# Reworking a nanobody against a cupredoxin-like protein

The nanobody covered a patch of strands and loops, rich in nonpolar side chains, on a putative cupredoxin-like copper-binding protein from Allobranchiibius. Structures and changes in binding were predicted by computation and never confirmed experimentally.

Target: MTFTPGTYTFDVKNGGSATHALKIVGPGVDKSTSDIAAGKSATLTVTLKAGTYDVNCPVANHKMLGMDVKIKVA

Starting nanobody, numbered sequentially rather than by an antibody scheme: QVQLQESGGGLEQPGGSLRLSCATSGVKFGEFSVGWYRQAPGKQRELVATFVSVAVIAYADFVEGRFTISRDNAKNTVYLQMNGLRPEDTAVYYCHAARRGELLLLTAGYWGQGTQVTVSS

Structure prediction before any mutation:
């Protein structure tokens, strides 16, 4: 999926039964939410520039639904 | 085959509200990211809001909490609720769908025809 460069707020909802977090890593960005308890939400605001970003859950072995993706910014 | 059809645009006053709809067909929610872009005259098309995945939504900072993306799986429809409209929100709003997890061509995504949103000054 392709984003345009800019500042974005990522809203994450933990719909599972385990604690999770969202981490975004790429050019100029290495940020993570605090732990997100089951049924709770968190946000992460980052400025994205051209390149590729990894969006994943650093707490679990990638079992959190829909949280292991790559974003291309152009 | 993927088809996207936007509706719900129109003319509004500053501070007003609109709800945009994107009716989808051929789009599997677990396989596609669906979102909204906009393009004002003379400007590049820019991301407004998108489902990054089933659990993650991204909003551009200019949204400032005024817009909310949502979906209705039974109707295969994605919405953009737009509140607190401003003249600078005037643009054609496009629905976009792209498969997740593939580094294919930049043109791998699918676009709707667009719906015009005009906010008077």
């Amino acid at each position: 999926m392709t984003f345009t460069p800019g500042t974005y707020t990522f809203d994450v909802k933990n719909g599972g039964s385990a604690t999770h977090a969202l981490k975004i890593v790429g050019p100029g960005v290495d940020k993570s939410t605090s732990d997100i308890a089951a049924g709770k939400s968190a946000t992460l605001t980052v400025t994205l520039k051209a390149g590729t970003y990894d969006v994943n859950c650093p707490v679990a072995n990638h079992k959190m639904l829909g949280m292991d993706v790559k974003i291309k910014v152009a | 085959q993927v088809q996207l059809q936007e509706s719900g645009g129109g003319l509004e006053q500053p501070g007003g509200s609109l709800r945009l709809s994107c009716a989808t067909s051929g789009v599997k929610f677990g396989e596609f990211s669906v979102g909204w872009y906009r393009q004002a005259p003379g400007k590049q098309r820019e991301l407004v809001a998108t489902f990054v995945s089933v659990a993650v939504i991204a909003y551009a900072d200019f949204v400032e909490g005024r817009f909310t993306i949502s979906r209705d799986n039974a109707k295969n429809t994605v919405y953009l609720q737009m509140n607190g409209l401003r003249p600078e929100d005037t643009a054609v709003y496009y629905c976009h769908a792209a498969r997740r997890g593939e580094l294919l061509l930049l043109t791998a995504g699918y676009w709707g025809q667009g719906t015009q949103v005009t906010v008077s000054s």

Binder residues 55 to 61, in and just beyond CDR2, paired their backbone with the target strand from T7 to K13. Nearby binder side chains rested on target F3, Y8 and F10. Each trial made swaps in the parent sequence, the best binder so far.

## Trial 1: V52->K, Y59->H

With V52->K and Y59->H in CDR2, predicted affinity fell sharply. No reliable pose emerged. Valine had nestled against target M1, F3, F10 and I71, so burying a charge there was the likely problem, though the histidine may have contributed.

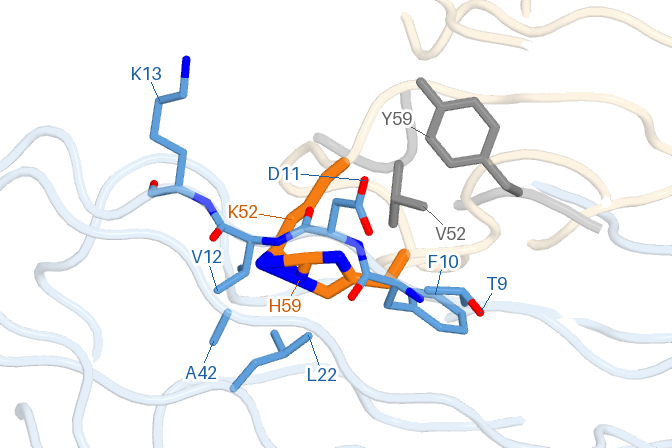
V52->K and Y59->H overlaid on the earlier pose near target T9, F10 and D11, with old side chains gray, new ones orange and target residues blue. These views use one predicted model apiece and draw its polar contacts as dashes; the description keeps to bonds found in a majority of the models.

## Trial 2: Y59->F

Y59->F alone left predicted affinity about level and was not kept. Phenylalanine lost the packing on target D11 but preserved the backbone hydrogen bond to target T9, suggesting the hydroxyl mattered little.

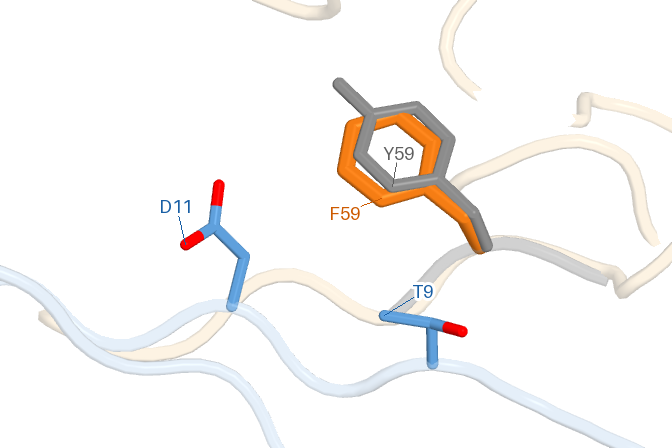
Y59->F beside target T9 and D11.

## Trial 3: A55->V, A58->V

The calculation was indifferent to the CDR2 pair A55->V and A58->V, so the parent stayed. Position 55 traded its backbone bond with target K13 for packing on target M67, while 58 added target Y8 to F3 and F10. Gains and losses may have cancelled.

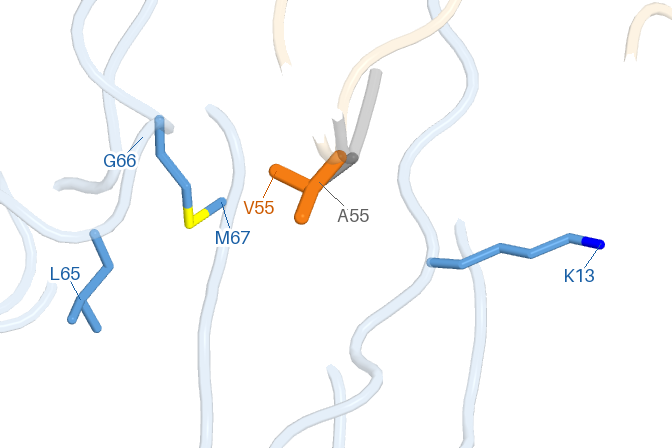
A55->V with target K13, L65, G66 and M67.

## Trial 4: V52->L

V52->L was expected to give a stronger binder and was carried forward. Leucine kept target F3, F10 and I71, while target M1 shifted to binder Y37 and H96. The longer nonpolar side chain probably filled this pocket better.

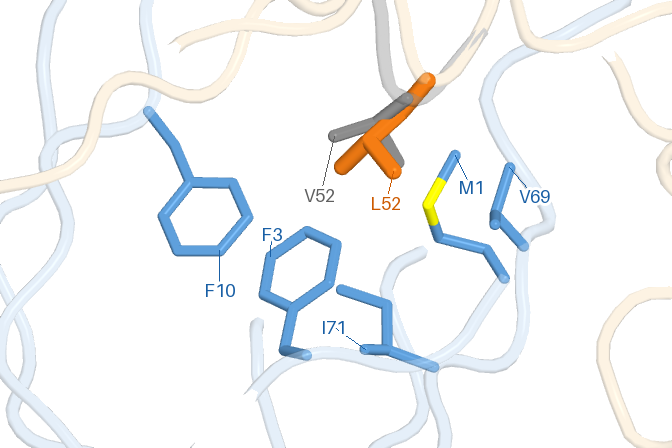
V52->L among target M1, F3, F10, V69 and I71.

## Trial 5: L104->G, L105->E

In CDR3, L104->G with L105->E outperformed the parent in silico, and both were kept. Where leucine had leaned on target K70, glycine formed a backbone hydrogen bond with it; the glutamate only grazed that lysine. Binder L106 gained packing on target V69, and binder T107 a backbone bond with target M1. Added flexibility may have let the loop settle, but neither swap was tested alone.

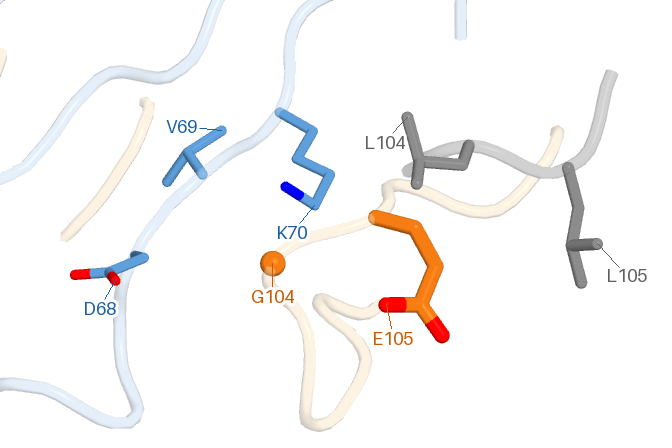
L104->G and L105->E near target D68, V69 and K70, with the old binder overlaid on the new pose.

## Trial 6: L52->Y, A58->S

L52->Y and A58->S were strongly disfavored by the calculation. Tyrosine hydrogen-bonded to the backbone of target K70 but lost target F10, while serine retained alanine's contacts. Both brought hydroxyls into a nonpolar patch, a plausible cost.

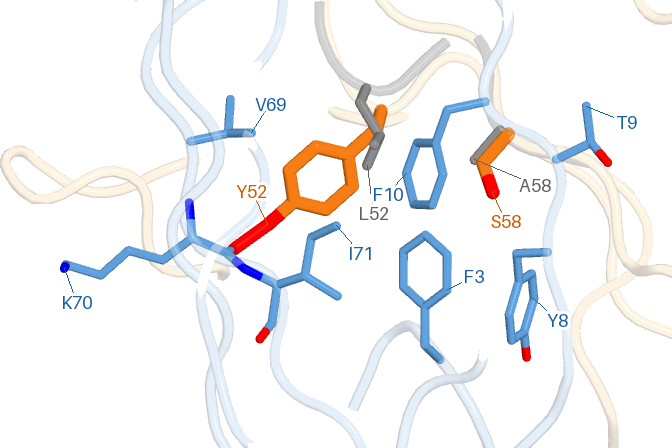
L52->Y and A58->S with target F3, F10, K70 and I71.

## Trial 7: G104->P, T107->S

Predicted affinity fell with G104->P and T107->S. Their backbone bonds, to target K70 and M1 respectively, disappeared, as did binder L106's packing on target V69. Proline stiffens a loop and lacks an amide hydrogen, which could explain the detachment.

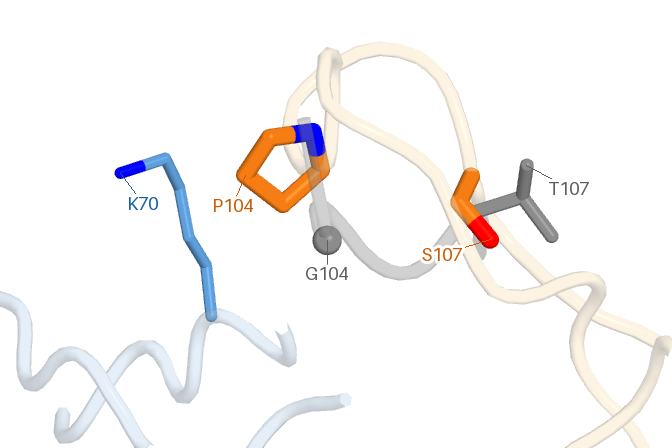
G104->P and T107->S near target K70, with the old binder overlaid on the new pose.

## Trial 8: V56->I, Y59->L, E102->I, L106->K

The variant combining V56->I, Y59->L, E102->I and L106->K underperformed in silico. Position 56 lost target L22, 59 lost target D11, and 102 remained out of contact. Lysine abandoned target V69, and CDR3's backbone bonds to target K70 and M1 vanished. Charging a nonpolar contact was one likely cause.

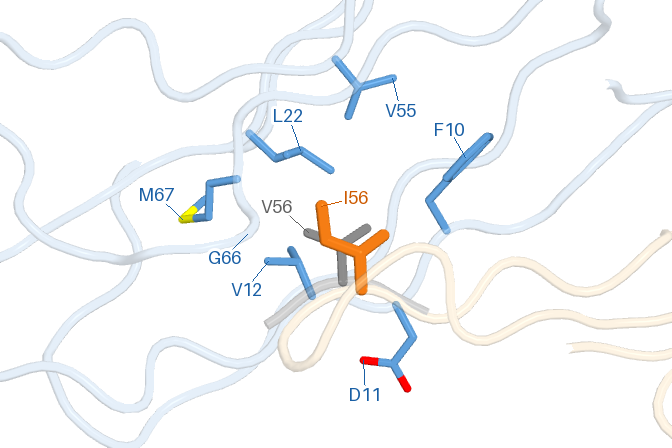
V56->I near target F10, V12 and L22.

## Trial 9: A58->L, R100->V, L103->P, G104->K

A58->L, R100->V, L103->P and G104->K together were expected to make a much weaker binder. Leucine added contact with target Y8, but 100 lost target V69, and 103 and 104 lost target K70. CDR3 apparently peeled away, although crowding at 58 remained possible.

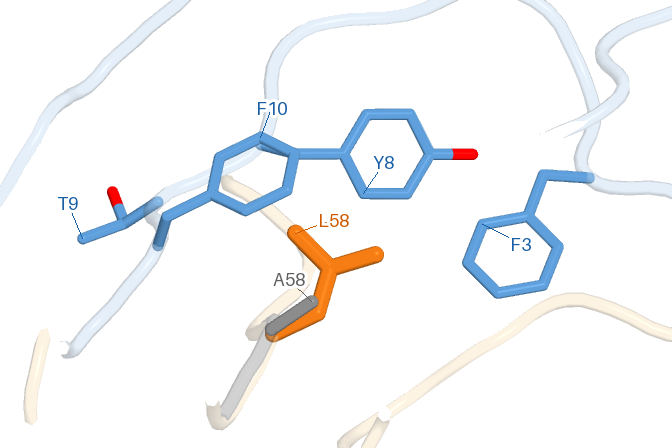
A58->L against target F3, Y8, T9 and F10.

## Trial 10: H96->Q, G104->W

H96->Q with G104->W was inferior by the score. Glutamine only brushed target M1, where histidine had packed, and tryptophan lost the bond to target K70 without finding another partner. Binder L106 and T107 also let go, suggesting a disturbed CDR3.

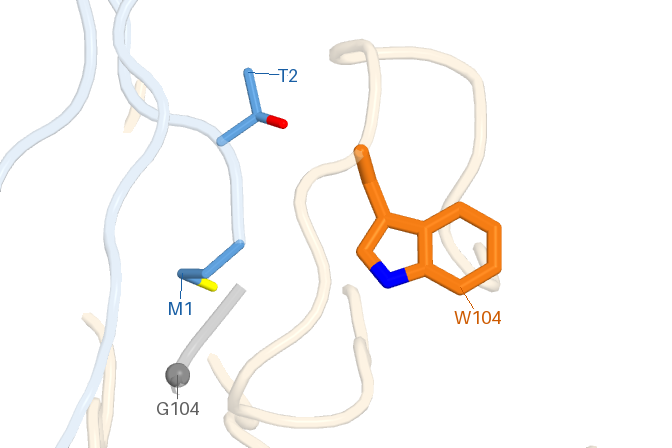
G104->W with target M1 and T2, the old binder overlaid on the new pose.

## Trial 11: L52->R

L52->R alone brought a large fall in predicted affinity. The model could no longer place the binder reliably. Leucine had contacted target F3, F10, V69 and I71, none of which can offset a charge, so this supported the suspicion about lysine in trial 1.

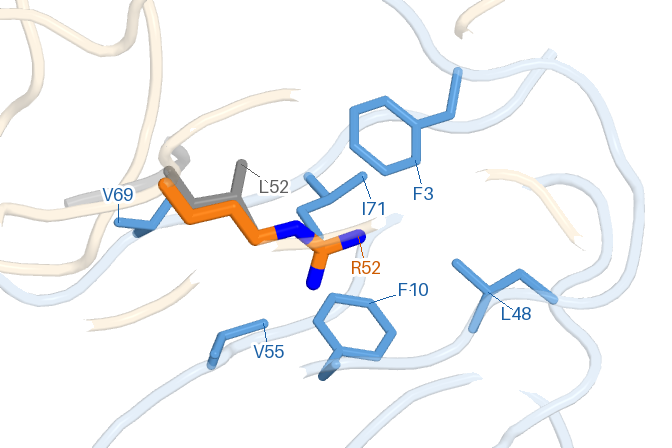
L52->R overlaid on the earlier pose among target F3, F10, V69 and I71.

## Trial 12: G30->W, R100->K, G101->S, E102->K

G30->W in CDR1, with R100->K, G101->S and E102->K in CDR3, performed much like the parent in silico and was dropped. Lysine at 100 packed on target V69 as arginine had, presumably through its hydrocarbon stem. The other three positions had no lasting contact before or after.

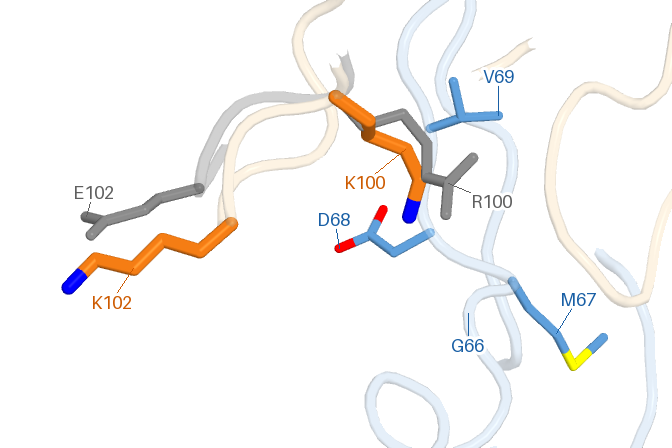
R100->K and E102->K near target G66, M67, D68 and V69.

## Trial 13: L52->V, Y59->W

The calculation disfavored L52->V combined with Y59->W. Valine picked up target M1 but lost F3 and I71, while tryptophan kept tyrosine's contacts and added packing on target T9. Given trial 4, the shorter residue at 52 was the likelier cause.

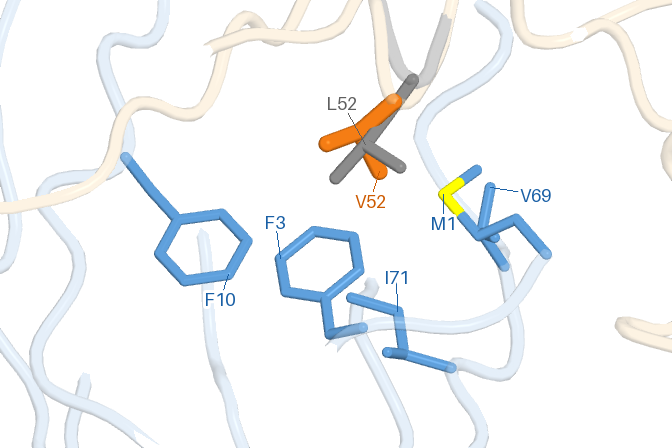
L52->V among target M1, F3, F10, V69 and I71.

## Trial 14: V54->L, Y59->R, G104->D, T107->Y

Predicted affinity held steady with V54->L, Y59->R, G104->D and T107->Y, leaving the parent in place. Position 54 stayed out of contact, while arginine formed a salt bridge with target D11. Hydrogen bonding moved from target K70 to K72 at 104, and from target M1 to T2 at 107. Packing lost by binder L52 and L106 may have offset the gains.

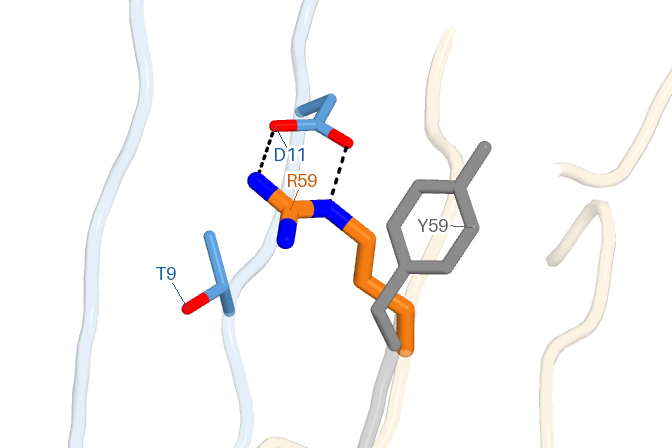
Y59->R beside target T9 and D11.

## Trial 15: S53->T, A58->V, L106->F, G109->D

S53->T, A58->V, L106->F and G109->D raised predicted affinity, and all joined the parent sequence. Threonine packed on target G66 and hydrogen-bonded to its backbone, where serine had lost touch. Valine added target Y8, and phenylalanine spanned target V69 and M1. Aspartate, replacing an unengaged glycine, bonded to the backbone of target M1 as binder T107 released it. No single swap could be credited.

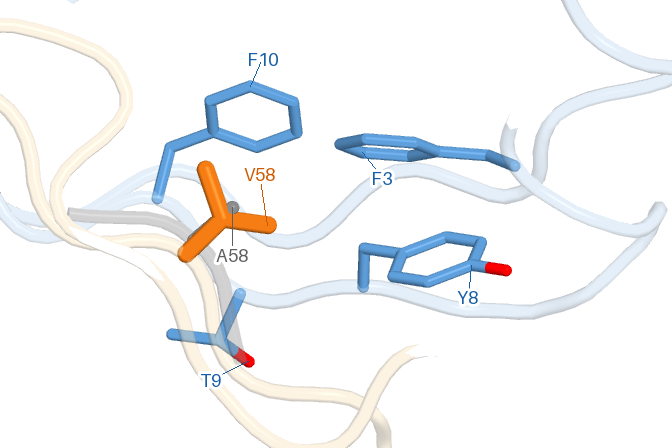
A58->V against target F3, Y8, T9 and F10.

## Trial 16: K28->N, V56->I

K28->N and V56->I were neutral by the calculation and were not retained. Position 28, in CDR1, stayed clear of the target. Isoleucine kept target F10 and L22 but lost V12, apparently at little cost.

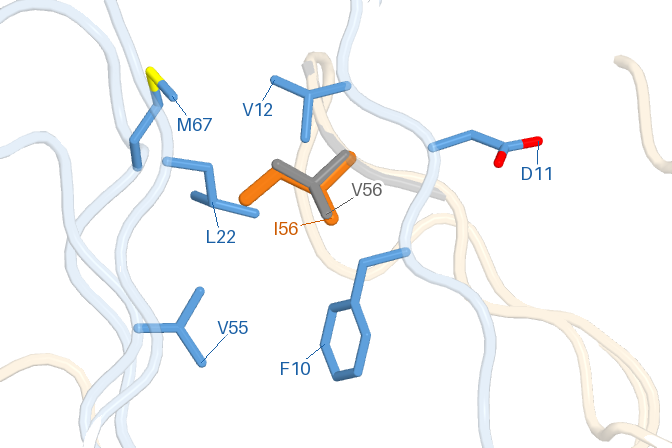
V56->I near target F10, V12 and L22.

## Trial 17: V56->W

V56->W left predicted affinity essentially unchanged, and the parent stood. Tryptophan gave up target F10 but reached target V55, N56, M67 and V69. Binder L52, T53 and R100 each lost some packing, so the ring may simply have displaced its neighbors' contacts.

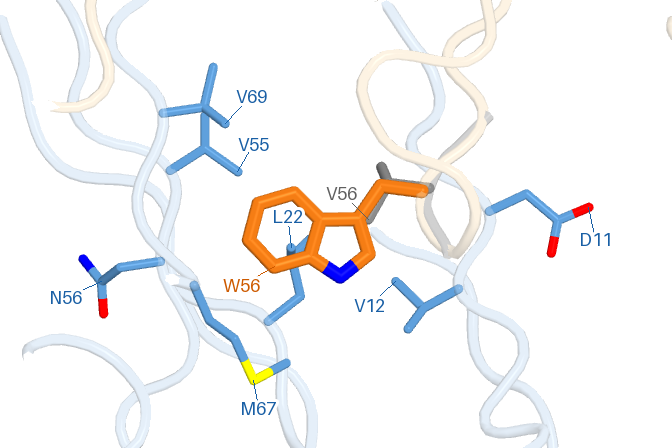
V56->W among target V12, L22, V55, N56, M67 and V69.

## The resulting design

The best design came from trial 15 and included the swaps from trials 4 and 5. It had a confidently modelled interface and was expected to be a much stronger binder than the starting nanobody.

Final sequence: QVQLQESGGGLEQPGGSLRLSCATSGVKFGEFSVGWYRQAPGKQRELVATFLTVAVIVYADFVEGRFTISRDNAKNTVYLQMNGLRPEDTAVYYCHAARRGELGEFTADYWGQGTQVTVSS

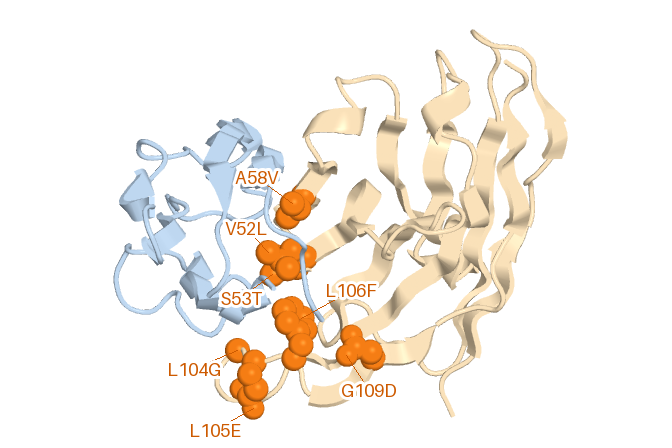
The final complex, with the target pale blue, the binder pale orange and side chains that differ from the start as orange spheres.

## What this target wants

The predictions favor backbone pairing along target T7 to K13, with nonpolar packing beside it. Binder 52 was best as leucine, facing target F10, V69 and I71. Position 58 accepted alanine or valine, 56 tolerated nonpolar residues up to tryptophan, and 59 accommodated tyrosine, phenylalanine or arginine. Threonine at 53 met target G66.

In CDR3, the favored combination put glycine at 104 against the backbone of target K70, a long side chain at 100 on target V69, and a hydrophobe at 106. Binder H96, F106 and D109 gathered around target M1.

The calculations argue most clearly against positive charge at 52. Tyrosine at 52, serine or leucine at 58, lysine at 106, and proline, lysine or tryptophan at 104 also look worth avoiding, though each was tried only alongside other swaps.